Side-chain replacements in a nanobody against a Streptomycetaceae oxidoreductase

The starting design is a 126-residue nanobody (VHH) that lays its CDR3 loop along an exposed strand of the target, an oxidoreductase from Streptomycetaceae or possibly one domain of it. Every structure here is computed rather than measured, and each verdict on binding is a prediction drawn from a modeled interface.

Target sequence: MDHVACRGGENFLKVWSHSGGRDSVDCYANRGRTNFGGWWVDRISTGNNDLIYYDENGDSVKIERWHDITFPNRPPKVSTIEIL

Starting nanobody: QVQLVESGGGLVQAGGSLRLSCAASGRTDSDHFMGWFRQAQGKEREFVATIRWAYGSPYYTNSVKGRFTISRDDATNTVYLQMNSLKPEDTAIYYCAAVESRVIIILNREESYDYWGQGTQVTVSS

Predicted starting complex, target first:
Amino acid sequence: MDHVACRGGENFLKVWSHSGGRDSVDCYANRGRTNFGGWWVDRISTGNNDLIYYDENGDSVKIERWHDITFPNRPPKVSTIEIL
Amino acid sequence: QVQLVESGGGLVQAGGSLRLSCAASGRTDSDHFMGWFRQAQGKEREFVATIRWAYGSPYYTNSVKGRFTISRDDATNTVYLQMNSLKPEDTAIYYCAAVESRVIIILNREESYDYWGQGTQVTVSS
Repeated sequence: MDHVACRGGENFLKVWSHSGGRDSVDCYANRGRTNFGGWWVDRISTGNNDLIYYDENGDSVKIERWHDITFPNRPPKVSTIEIL
Repeated sequence: QVQLVESGGGLVQAGGSLRLSCAASGRTDSDHFMGWFRQAQGKEREFVATIRWAYGSPYYTNSVKGRFTISRDDATNTVYLQMNSLKPEDTAIYYCAAVESRVIIILNREESYDYWGQGTQVTVSS
């Protein structure tokens, strides 16, 4: 699983997150899993990737490819992400 | 409508092995999750393992990793749970569960699963 530049990459897994008053947008490609560091996730665009995220409440959540999901109330605090 | 039938439960000594089977009948899509929950006496039902059918990708609760293996046979619409190194703490009714593909699935929560088997008892003696 690769952390990649977000430019022009509509196929990439794209994750909007925040921690400690900072905002971040991160893009990922290719099958695998990586630590996400417990940031609060505000939005996910899966692109051409089926995603599982693991939150700090112990849930494992699958999100299907080609969907754009916003978390308006209580964003999950995400420890790990995985492209299937 | 999907029907799930479990088999393979029984009594086994600690350190032993059992293989559970769950056969699905009726129509399922090609990309669904099928797996196992268990309920010990006086406890809430808990997630054990699930498999993504299309790719055979398994997911496990931490307490069974390295001991249990979930697999599937596409030709027979059957999921298996190979349980090795069994402990008395594994004693429970094991339920097969399935959910059709959808945008978001919380894999470890029973509320995500639409179809359930009748359960099969696994008893591990010390």

Residues are numbered sequentially along each chain, not by an antibody scheme. In CDR3, the backbones of Val103, Ile105 and Leu107 pair with the target's Glu64, Lys62 and Ser60, as neighboring strands do in a sheet. Ile104 and Ile106 add nonpolar packing, while Asn108 and Arg109 hold the target's Asp59. Phe33 in CDR1 rests on the target's Lys62, and CDR2 reaches its Asp50, Ile52 and Leu84.

Each design is made from the parent, the best design so far, and compared with it. Replacements are always in the binder and carry forward only when a design becomes the parent.

1. Val103 pairs with the target's Glu64 and packs on its His67, while Ile104 lies against its Ile63 and Ile69. Do valine 103 to lysine and isoleucine 104 to arginine raise predicted binding? Prediction: They don't; they lower it sharply. No reliable pose emerges. Long, charged side chains probably suit this partly nonpolar patch poorly, though either replacement could be responsible.

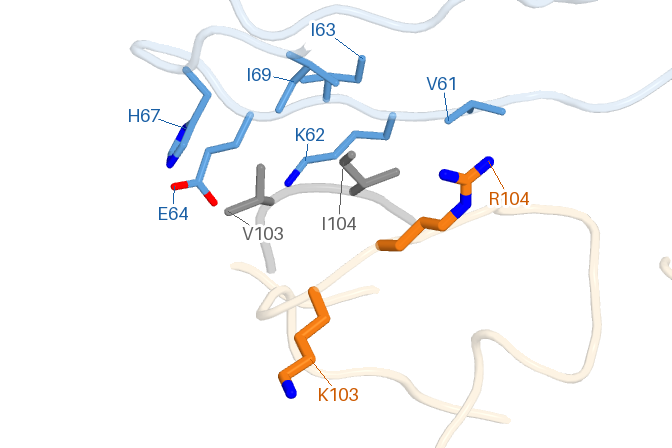
Valine 103 to lysine and isoleucine 104 to arginine are overlaid on the parent's pose near Glu64, His67 and Ile69, with old side chains gray, new ones orange and target residues blue. Dashes in these pictures mark polar contacts in a single prediction; the discussion ignores those that don't recur across predictions.

2. Phe33 rests on the target's Lys62, and Leu107 pairs with its Ser60. With phenylalanine 33 to serine and leucine 107 to glycine, is the binder expected to become less sticky? Prediction: Yes, much less sticky. The complex cannot be modeled with confidence. Serine lacks the ring's packing surface and glycine makes a backbone more flexible, so both may loosen the interface.

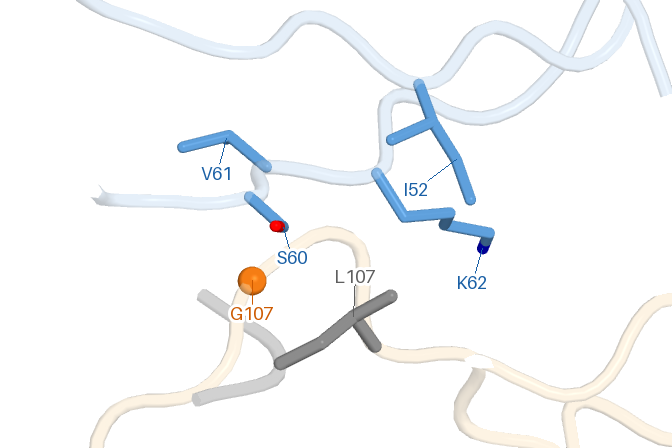
Leucine 107 to glycine is overlaid on the parent's pose near the target's Ser60 and Lys62.

3. Asn108 hydrogen-bonds to the target's Asp59 and the backbone of Gly58 and Ser60, and Arg109 forms a salt bridge with Asp59. Is the binder predicted to bind better with asparagine 108 to leucine and arginine 109 to valine? Prediction: No, far worse. Its placement becomes uncertain. Hydrocarbon side chains offer neither hydrogen bonds nor charge, which likely leaves Asp59 without partners.

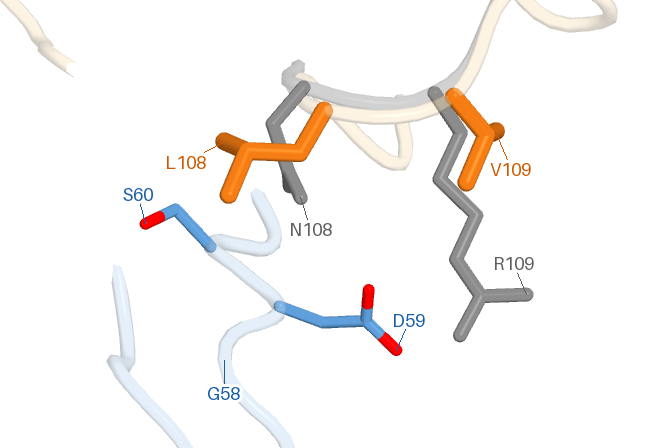
Asparagine 108 to leucine and arginine 109 to valine appear beside the target's Gly58, Asp59 and Ser60.

4. Ile105 pairs backbone to backbone with the target's Lys62. Does isoleucine 105 to glutamate bring stronger predicted binding than the parent's? Prediction: No, binding weakens greatly. No trustworthy pose is found, despite the prospect of an acid meeting a lysine. Isoleucine branches at its beta carbon and favors an extended backbone, so it may be supporting the strand's shape.

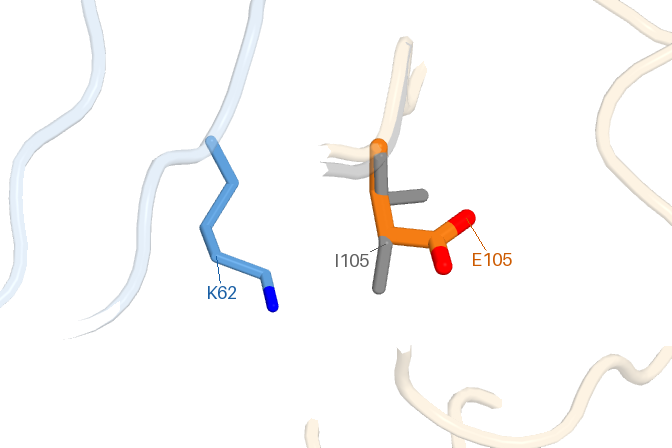
Isoleucine 105 to glutamate is shown with the target's Lys62.

5. In CDR2, Arg52 forms a salt bridge with the target's Asp50 and packs on Asp50 and Leu84. Does arginine 52 to tyrosine raise predicted binding? Prediction: It does, and this design becomes the parent. Tyr52 keeps only the Leu84 contact. Elsewhere, the binder's Tyr55 gains packing on Leu84, and its Asp31 forms a salt bridge with the target's Lys62 while nearing the like-charged Glu64. Arg102 loses a backbone hydrogen bond to Lys62. The benefit may come from the neighboring loops resettling once the arginine is gone.

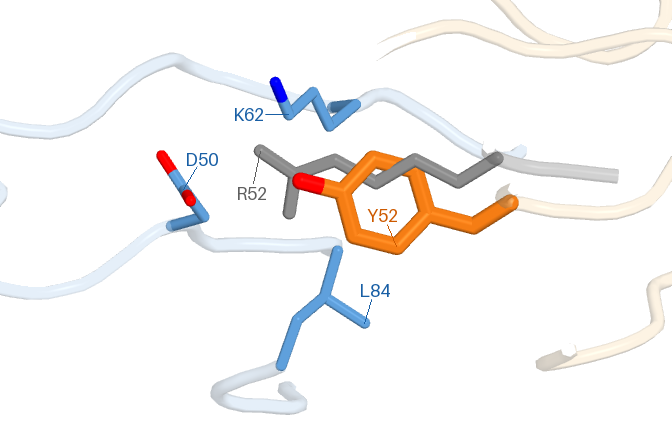
Arginine 52 to tyrosine is shown with the target's Asp50, Lys62 and Leu84.

6. Arg102 in CDR3 now only grazes the target's Glu64. With arginine 102 to methionine, is the binder expected to become less sticky? Prediction: Yes, less sticky. Methionine grazes Glu64 too, so direct contacts don't explain the loss. A positive charge may help at a distance from this acidic residue.

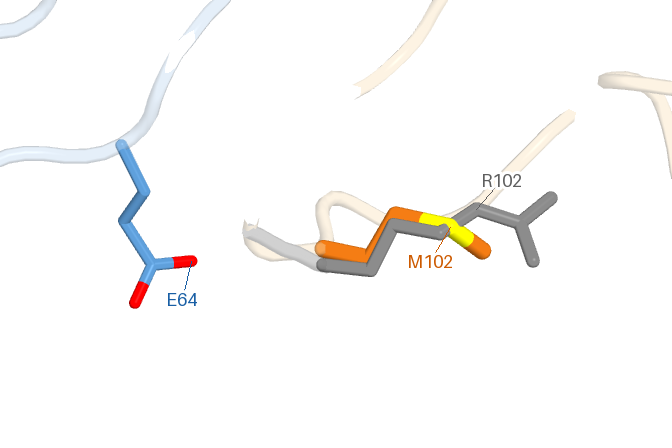
Arginine 102 to methionine appears near the target's Glu64.

7. Tyr55 packs on the target's Arg31 and Leu84, and Asn108 hydrogen-bonds to its Asp59 and Ser60 backbone. Is the binder predicted to bind better with tyrosine 55 to leucine and asparagine 108 to arginine? Prediction: No, worse. Leu55 keeps the same packing partners. Arg108 forms a salt bridge with Asp59 and bonds to the target's Asn57 backbone, but gives up Ser60. The new charge pair seemingly cannot offset losing the compact asparagine, the aromatic ring, or both.

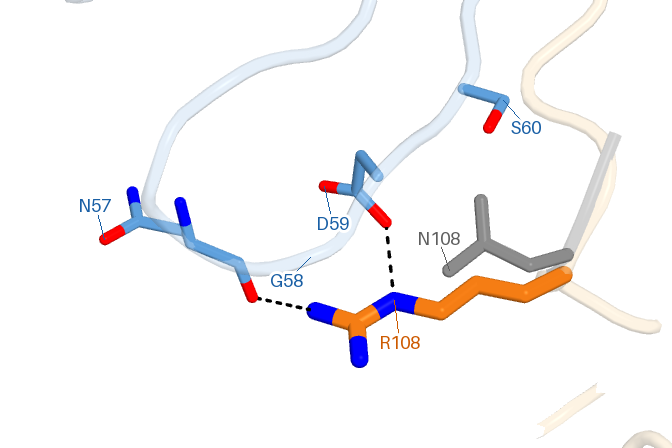
Asparagine 108 to arginine is shown with the target's Asn57, Gly58, Asp59 and Ser60.

8. Phe33 lies on the target's Lys62, and Val103 meets its Glu64 and His67. Do phenylalanine 33 to glutamine and valine 103 to asparagine bring stronger predicted binding than the parent's? Prediction: No, binding weakens severely. The model settles on no dependable arrangement. Both replacements trade nonpolar packing for a polar amide, a plausible cost at either site.

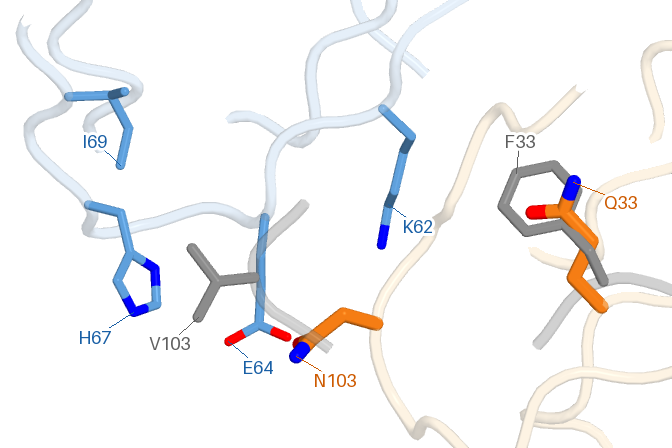
Valine 103 to asparagine and phenylalanine 33 to glutamine are overlaid on the parent's pose near the target's Lys62, Glu64 and His67.

9. Val103 has its backbone on the target's Glu64 and its side chain on His67. Does valine 103 to aspartate, on its own, raise predicted binding? Prediction: It doesn't; it lowers it steeply. Asp103 keeps both contacts and adds a hydrogen bond to His67, but puts a negative charge near Glu64. Repulsion probably compounds the loss of a nonpolar, strand-favoring residue.

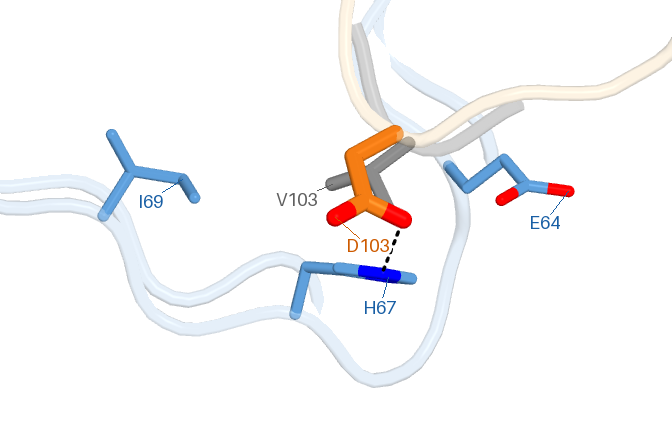
Valine 103 to aspartate is shown with the target's Glu64, His67 and Ile69.

10. Tyr55 touches the target's Arg31 and Leu84, and Val103 its Glu64 and His67. With tyrosine 55 to tryptophan and valine 103 to serine, is the binder expected to become less sticky? Prediction: Yes, far less sticky. The contacts persist, and Ser103 even hydrogen-bonds to His67, so they offer little explanation. The result fits a preference for nonpolar valine at 103, but the bulky tryptophan may share the blame.

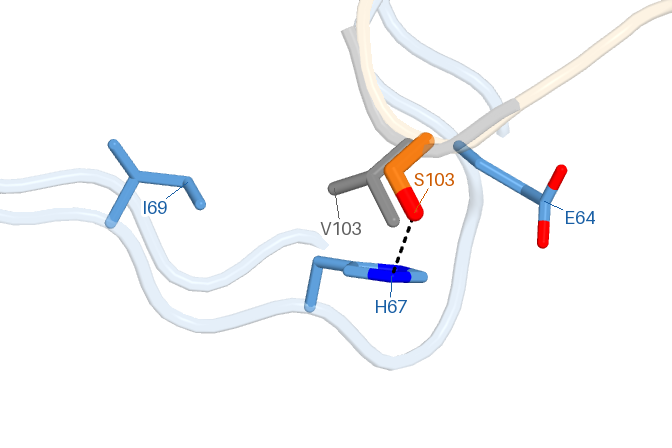
Valine 103 to serine is shown with the target's Glu64, His67 and Ile69.

11. The binder's Asp31 forms a salt bridge with the target's Lys62, close to the acidic Asp50 and Glu64. Leu107 pairs with and packs on Ser60. Is the binder predicted to bind better with aspartate 31 to glycine and leucine 107 to glycine? Prediction: No, much worse. No credible pose remains. Any relief from repulsion is probably outweighed by the lost salt bridge or a floppier strand.

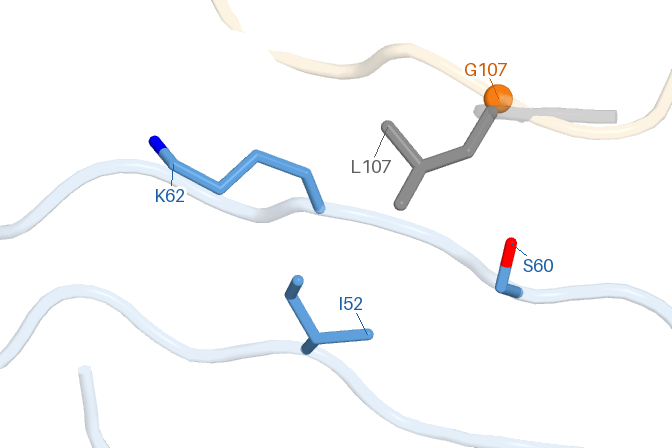
Leucine 107 to glycine appears beside the target's Ile52, Ser60 and Lys62.

12. In CDR2, Tyr52 packs on the target's Leu84, and Ser57 just brushes its Arg31. Do tyrosine 52 to serine and serine 57 to glutamine bring stronger predicted binding than the parent's? Prediction: Yes, stronger binding results, and this design becomes the parent. Ser52 makes no lasting contact, Gln57 takes up packing on Leu84, and Tyr55 now packs on the target's Asp50. The binder's Asp31 is no longer close to Glu64, though Ser101 loses its hydrogen bond to that residue. A smaller residue at 52 may let the loop fit more closely, but neither replacement is tested alone.

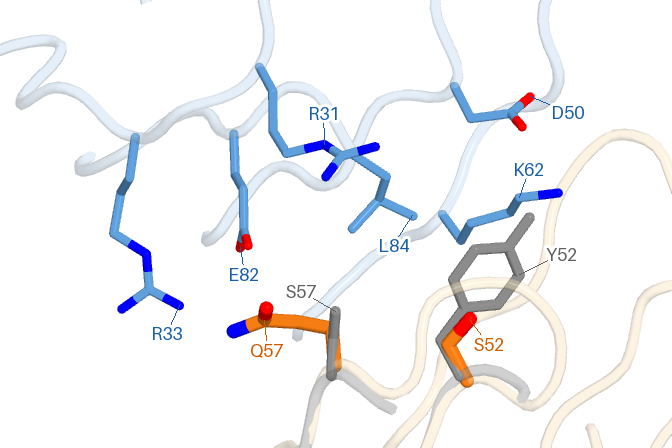
Serine 57 to glutamine and tyrosine 52 to serine are shown with the target's Arg31, Asp50, Glu82 and Leu84.

13. Gly56 in CDR2 has no persistent contact with the target. Does glycine 56 to alanine raise predicted binding? Prediction: It doesn't; binding is essentially flat, and the parent stays. Alanine also stays clear of the target, and the loop apparently has room for its methyl group.

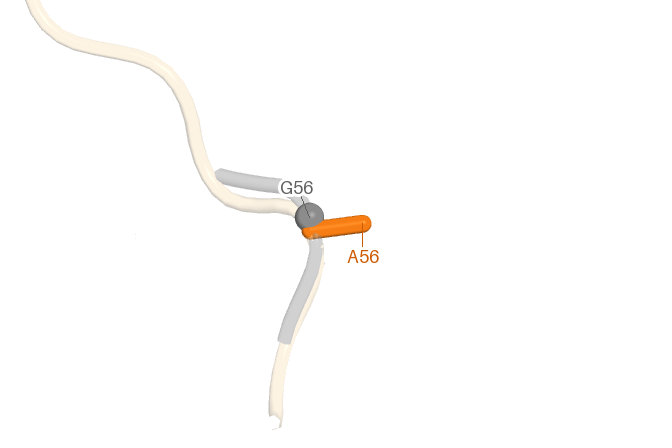
Glycine 56 to alanine is shown with no target residue close enough to draw.

14. Tyr55 now hydrogen-bonds to the target's Asp50 and Arg65 and packs on Asp50 and Leu84. Arg109 forms a salt bridge with its Asp59. With tyrosine 55 to lysine and arginine 109 to serine, is the binder expected to become less sticky? Prediction: Yes, much less sticky. The binder adopts a different pose, with Lys55 forming a salt bridge to Asp59 and Ser109 skimming Glu64. Removing anchors on opposite sides of the site likely undoes the original fit.

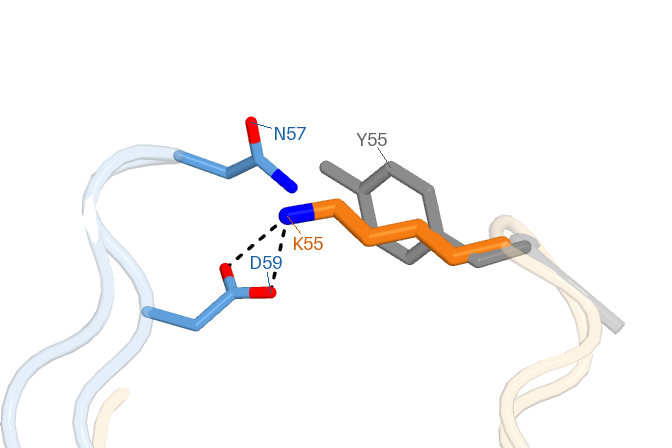
Tyrosine 55 to lysine is shown near the target's Asn57 and Asp59, with the parent overlaid on this design's pose.

15. Gln57 packs on the target's Leu84, and Tyr59 on its Ile52 and Tyr54. Is the binder predicted to bind better with glutamine 57 to leucine and tyrosine 59 to asparagine? Prediction: No, about the same, so the parent stays. Leu57 packs on the target's Glu82 and Leu84, Asn59 hydrogen-bonds to its Ser60, and Leu107 reaches Ile52. These gains may roughly balance the lost aromatic packing.

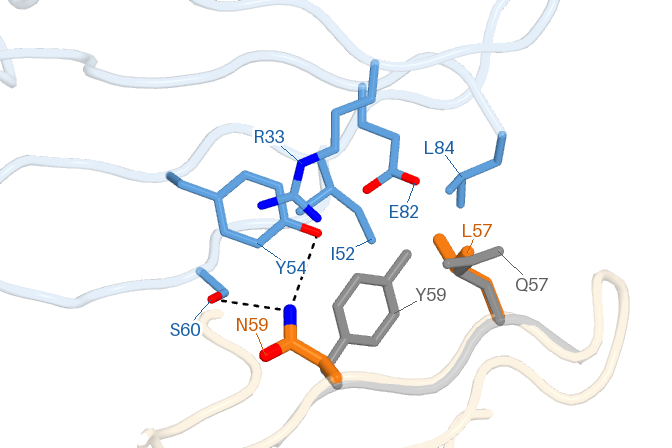
Tyrosine 59 to asparagine and glutamine 57 to leucine appear with the target's Ile52, Tyr54, Ser60, Glu82 and Leu84.

16. Tyr55 engages the target's Asp50, Arg65 and Leu84, while Arg102 lightly touches its Lys62 and Glu64. Do tyrosine 55 to serine and arginine 102 to proline bring stronger predicted binding than the parent's? Prediction: No, binding weakens greatly. Ser55 has no stable contact, Pro102 only grazes Glu64, and Tyr59 and Leu107 lose some packing. Serine is probably too short to reach the tyrosine's partners, while proline removes a charge and constrains the backbone beside the paired strand.

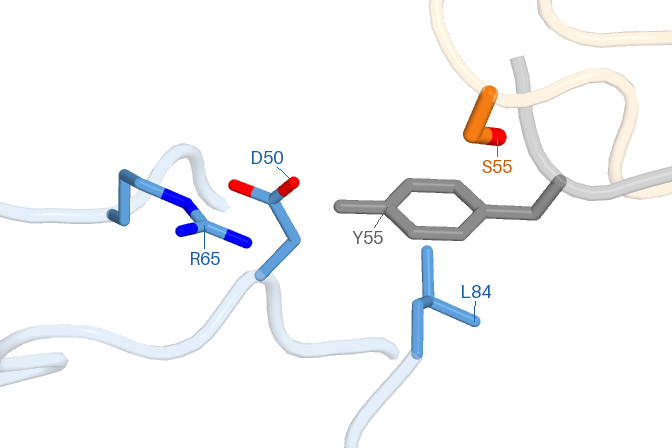
Tyrosine 55 to serine is shown with the target's Asp50, Arg65 and Leu84.

17. Tyr55 hydrogen-bonds to the target's Asp50 and Arg65, and Leu107 pairs with its Ser60 and packs on Ser60 and Lys62. Do tyrosine 55 to phenylalanine and leucine 107 to tyrosine raise predicted binding? Prediction: They don't; they lower it sharply. Phe55 still packs on Asp50 and Leu84 but loses the hydrogen bonds. Tyr107 keeps the backbone pairing, packs on the target's Ile52 and bonds to its Tyr54, while Asn108 loses its hydrogen bond to Asp59. The missing hydroxyl at 55 is a likely cause, though Tyr107 may also disturb its neighbors.

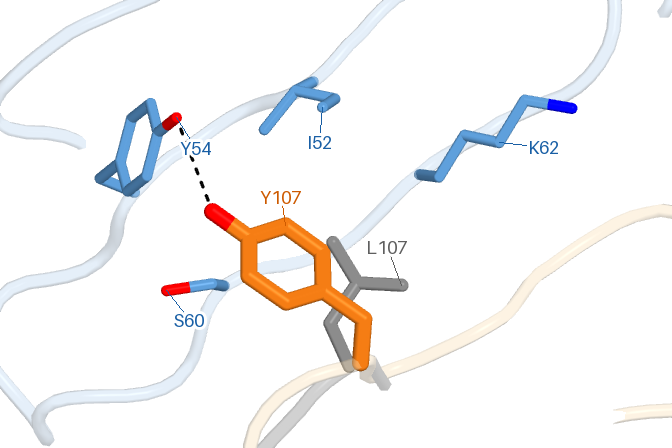
Leucine 107 to tyrosine is shown with the target's Ile52, Tyr54, Ser60 and Lys62.

18. In CDR2, Ala54 makes no regular target contact, and Tyr59 packs on the target's Ile52 and Tyr54. With alanine 54 to arginine and tyrosine 59 to tryptophan, is the binder expected to become less sticky? Prediction: No, it becomes stickier, and this design is the new parent. Arg54 forms a salt bridge with the target's Asp50, despite lying near its Arg65. Trp59 packs on Ile52, Tyr54 and Leu84 and hydrogen-bonds to Tyr54, while Gln57 shifts from Leu84 to a hydrogen bond with Glu82. The charge pair and the broader ring could each contribute.

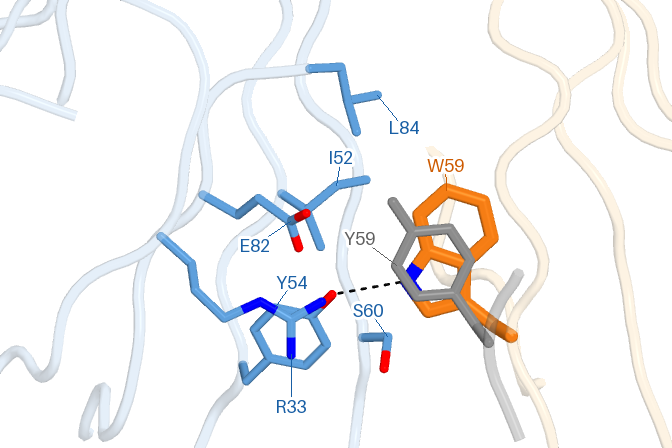
Tyrosine 59 to tryptophan is shown with the target's Ile52, Tyr54, Glu82 and Leu84.

19. Ile105 pairs with the target's Lys62, and Leu107 pairs with its Ser60 and packs on both. Is the binder predicted to bind better with isoleucine 105 to valine and leucine 107 to phenylalanine? Prediction: No, about the same, and the parent stays. Both backbone pairings survive. Phe107 adds packing on the target's Ile52 and Val61, while Asn108 trades its hydrogen bond to Asp59 for one to the Gly58 backbone. Valine preserves beta branching, and an aromatic ring seems tolerable at 107, which points toward position 55 as the weakness in design 17.

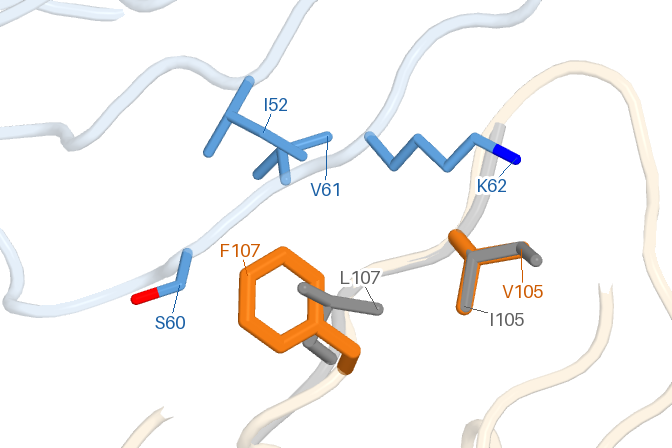
Leucine 107 to phenylalanine and isoleucine 105 to valine appear with the target's Ile52, Ser60, Val61 and Lys62.

The best design overall is design 18, with a confidently modeled interface and far better predicted binding than the start. It carries arginine 52 to serine, alanine 54 to arginine, serine 57 to glutamine and tyrosine 59 to tryptophan, all in CDR2.

Final nanobody: QVQLVESGGGLVQAGGSLRLSCAASGRTDSDHFMGWFRQAQGKEREFVATISWRYGQPWYTNSVKGRFTISRDDATNTVYLQMNSLKPEDTAIYYCAAVESRVIIILNREESYDYWGQGTQVTVSS

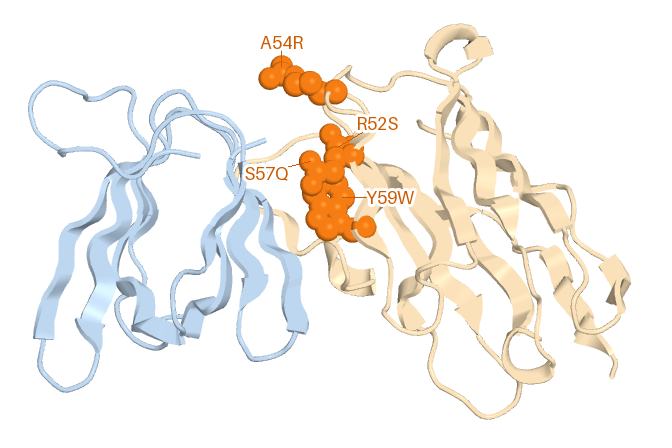
The final complex shows the target in pale blue and the binder in pale orange, with side chains that differ from the start as orange spheres.

The predictions favor a binder that pairs an extended CDR3 with the target's Ser60, Lys62 and Glu64. That strand does best with nonpolar side chains: valine at 103, isoleucine at 104 and 106, isoleucine or valine at 105, and leucine or phenylalanine at 107. Asn108 and Arg109 supply hydrogen bonding and positive charge for the target's Asp59, Phe33 and Asp31 flank its Lys62, and Arg102 is worth keeping despite its slight contact.

In CDR2, the predictions favor tyrosine at 55, whose ring and hydroxyl together serve the target's Asp50, Arg65 and Leu84. Every design replacing it fares worse, though always with a second replacement. The other favored residues come as pairs: a small serine at 52 with glutamine at 57, and arginine at 54 facing Asp50 with tryptophan at 59 covering the target's Ile52, Tyr54 and Leu84.

The clearest things to avoid are acidic residues at 103 and 105. Designs with other polar residues at 33 or 103, arginine at 104, glycine at 107, or nonpolar residues at both 108 and 109 also do poorly in the models. An added hydrogen bond or salt bridge is no guarantee of better predicted binding when it displaces a side chain that already fits.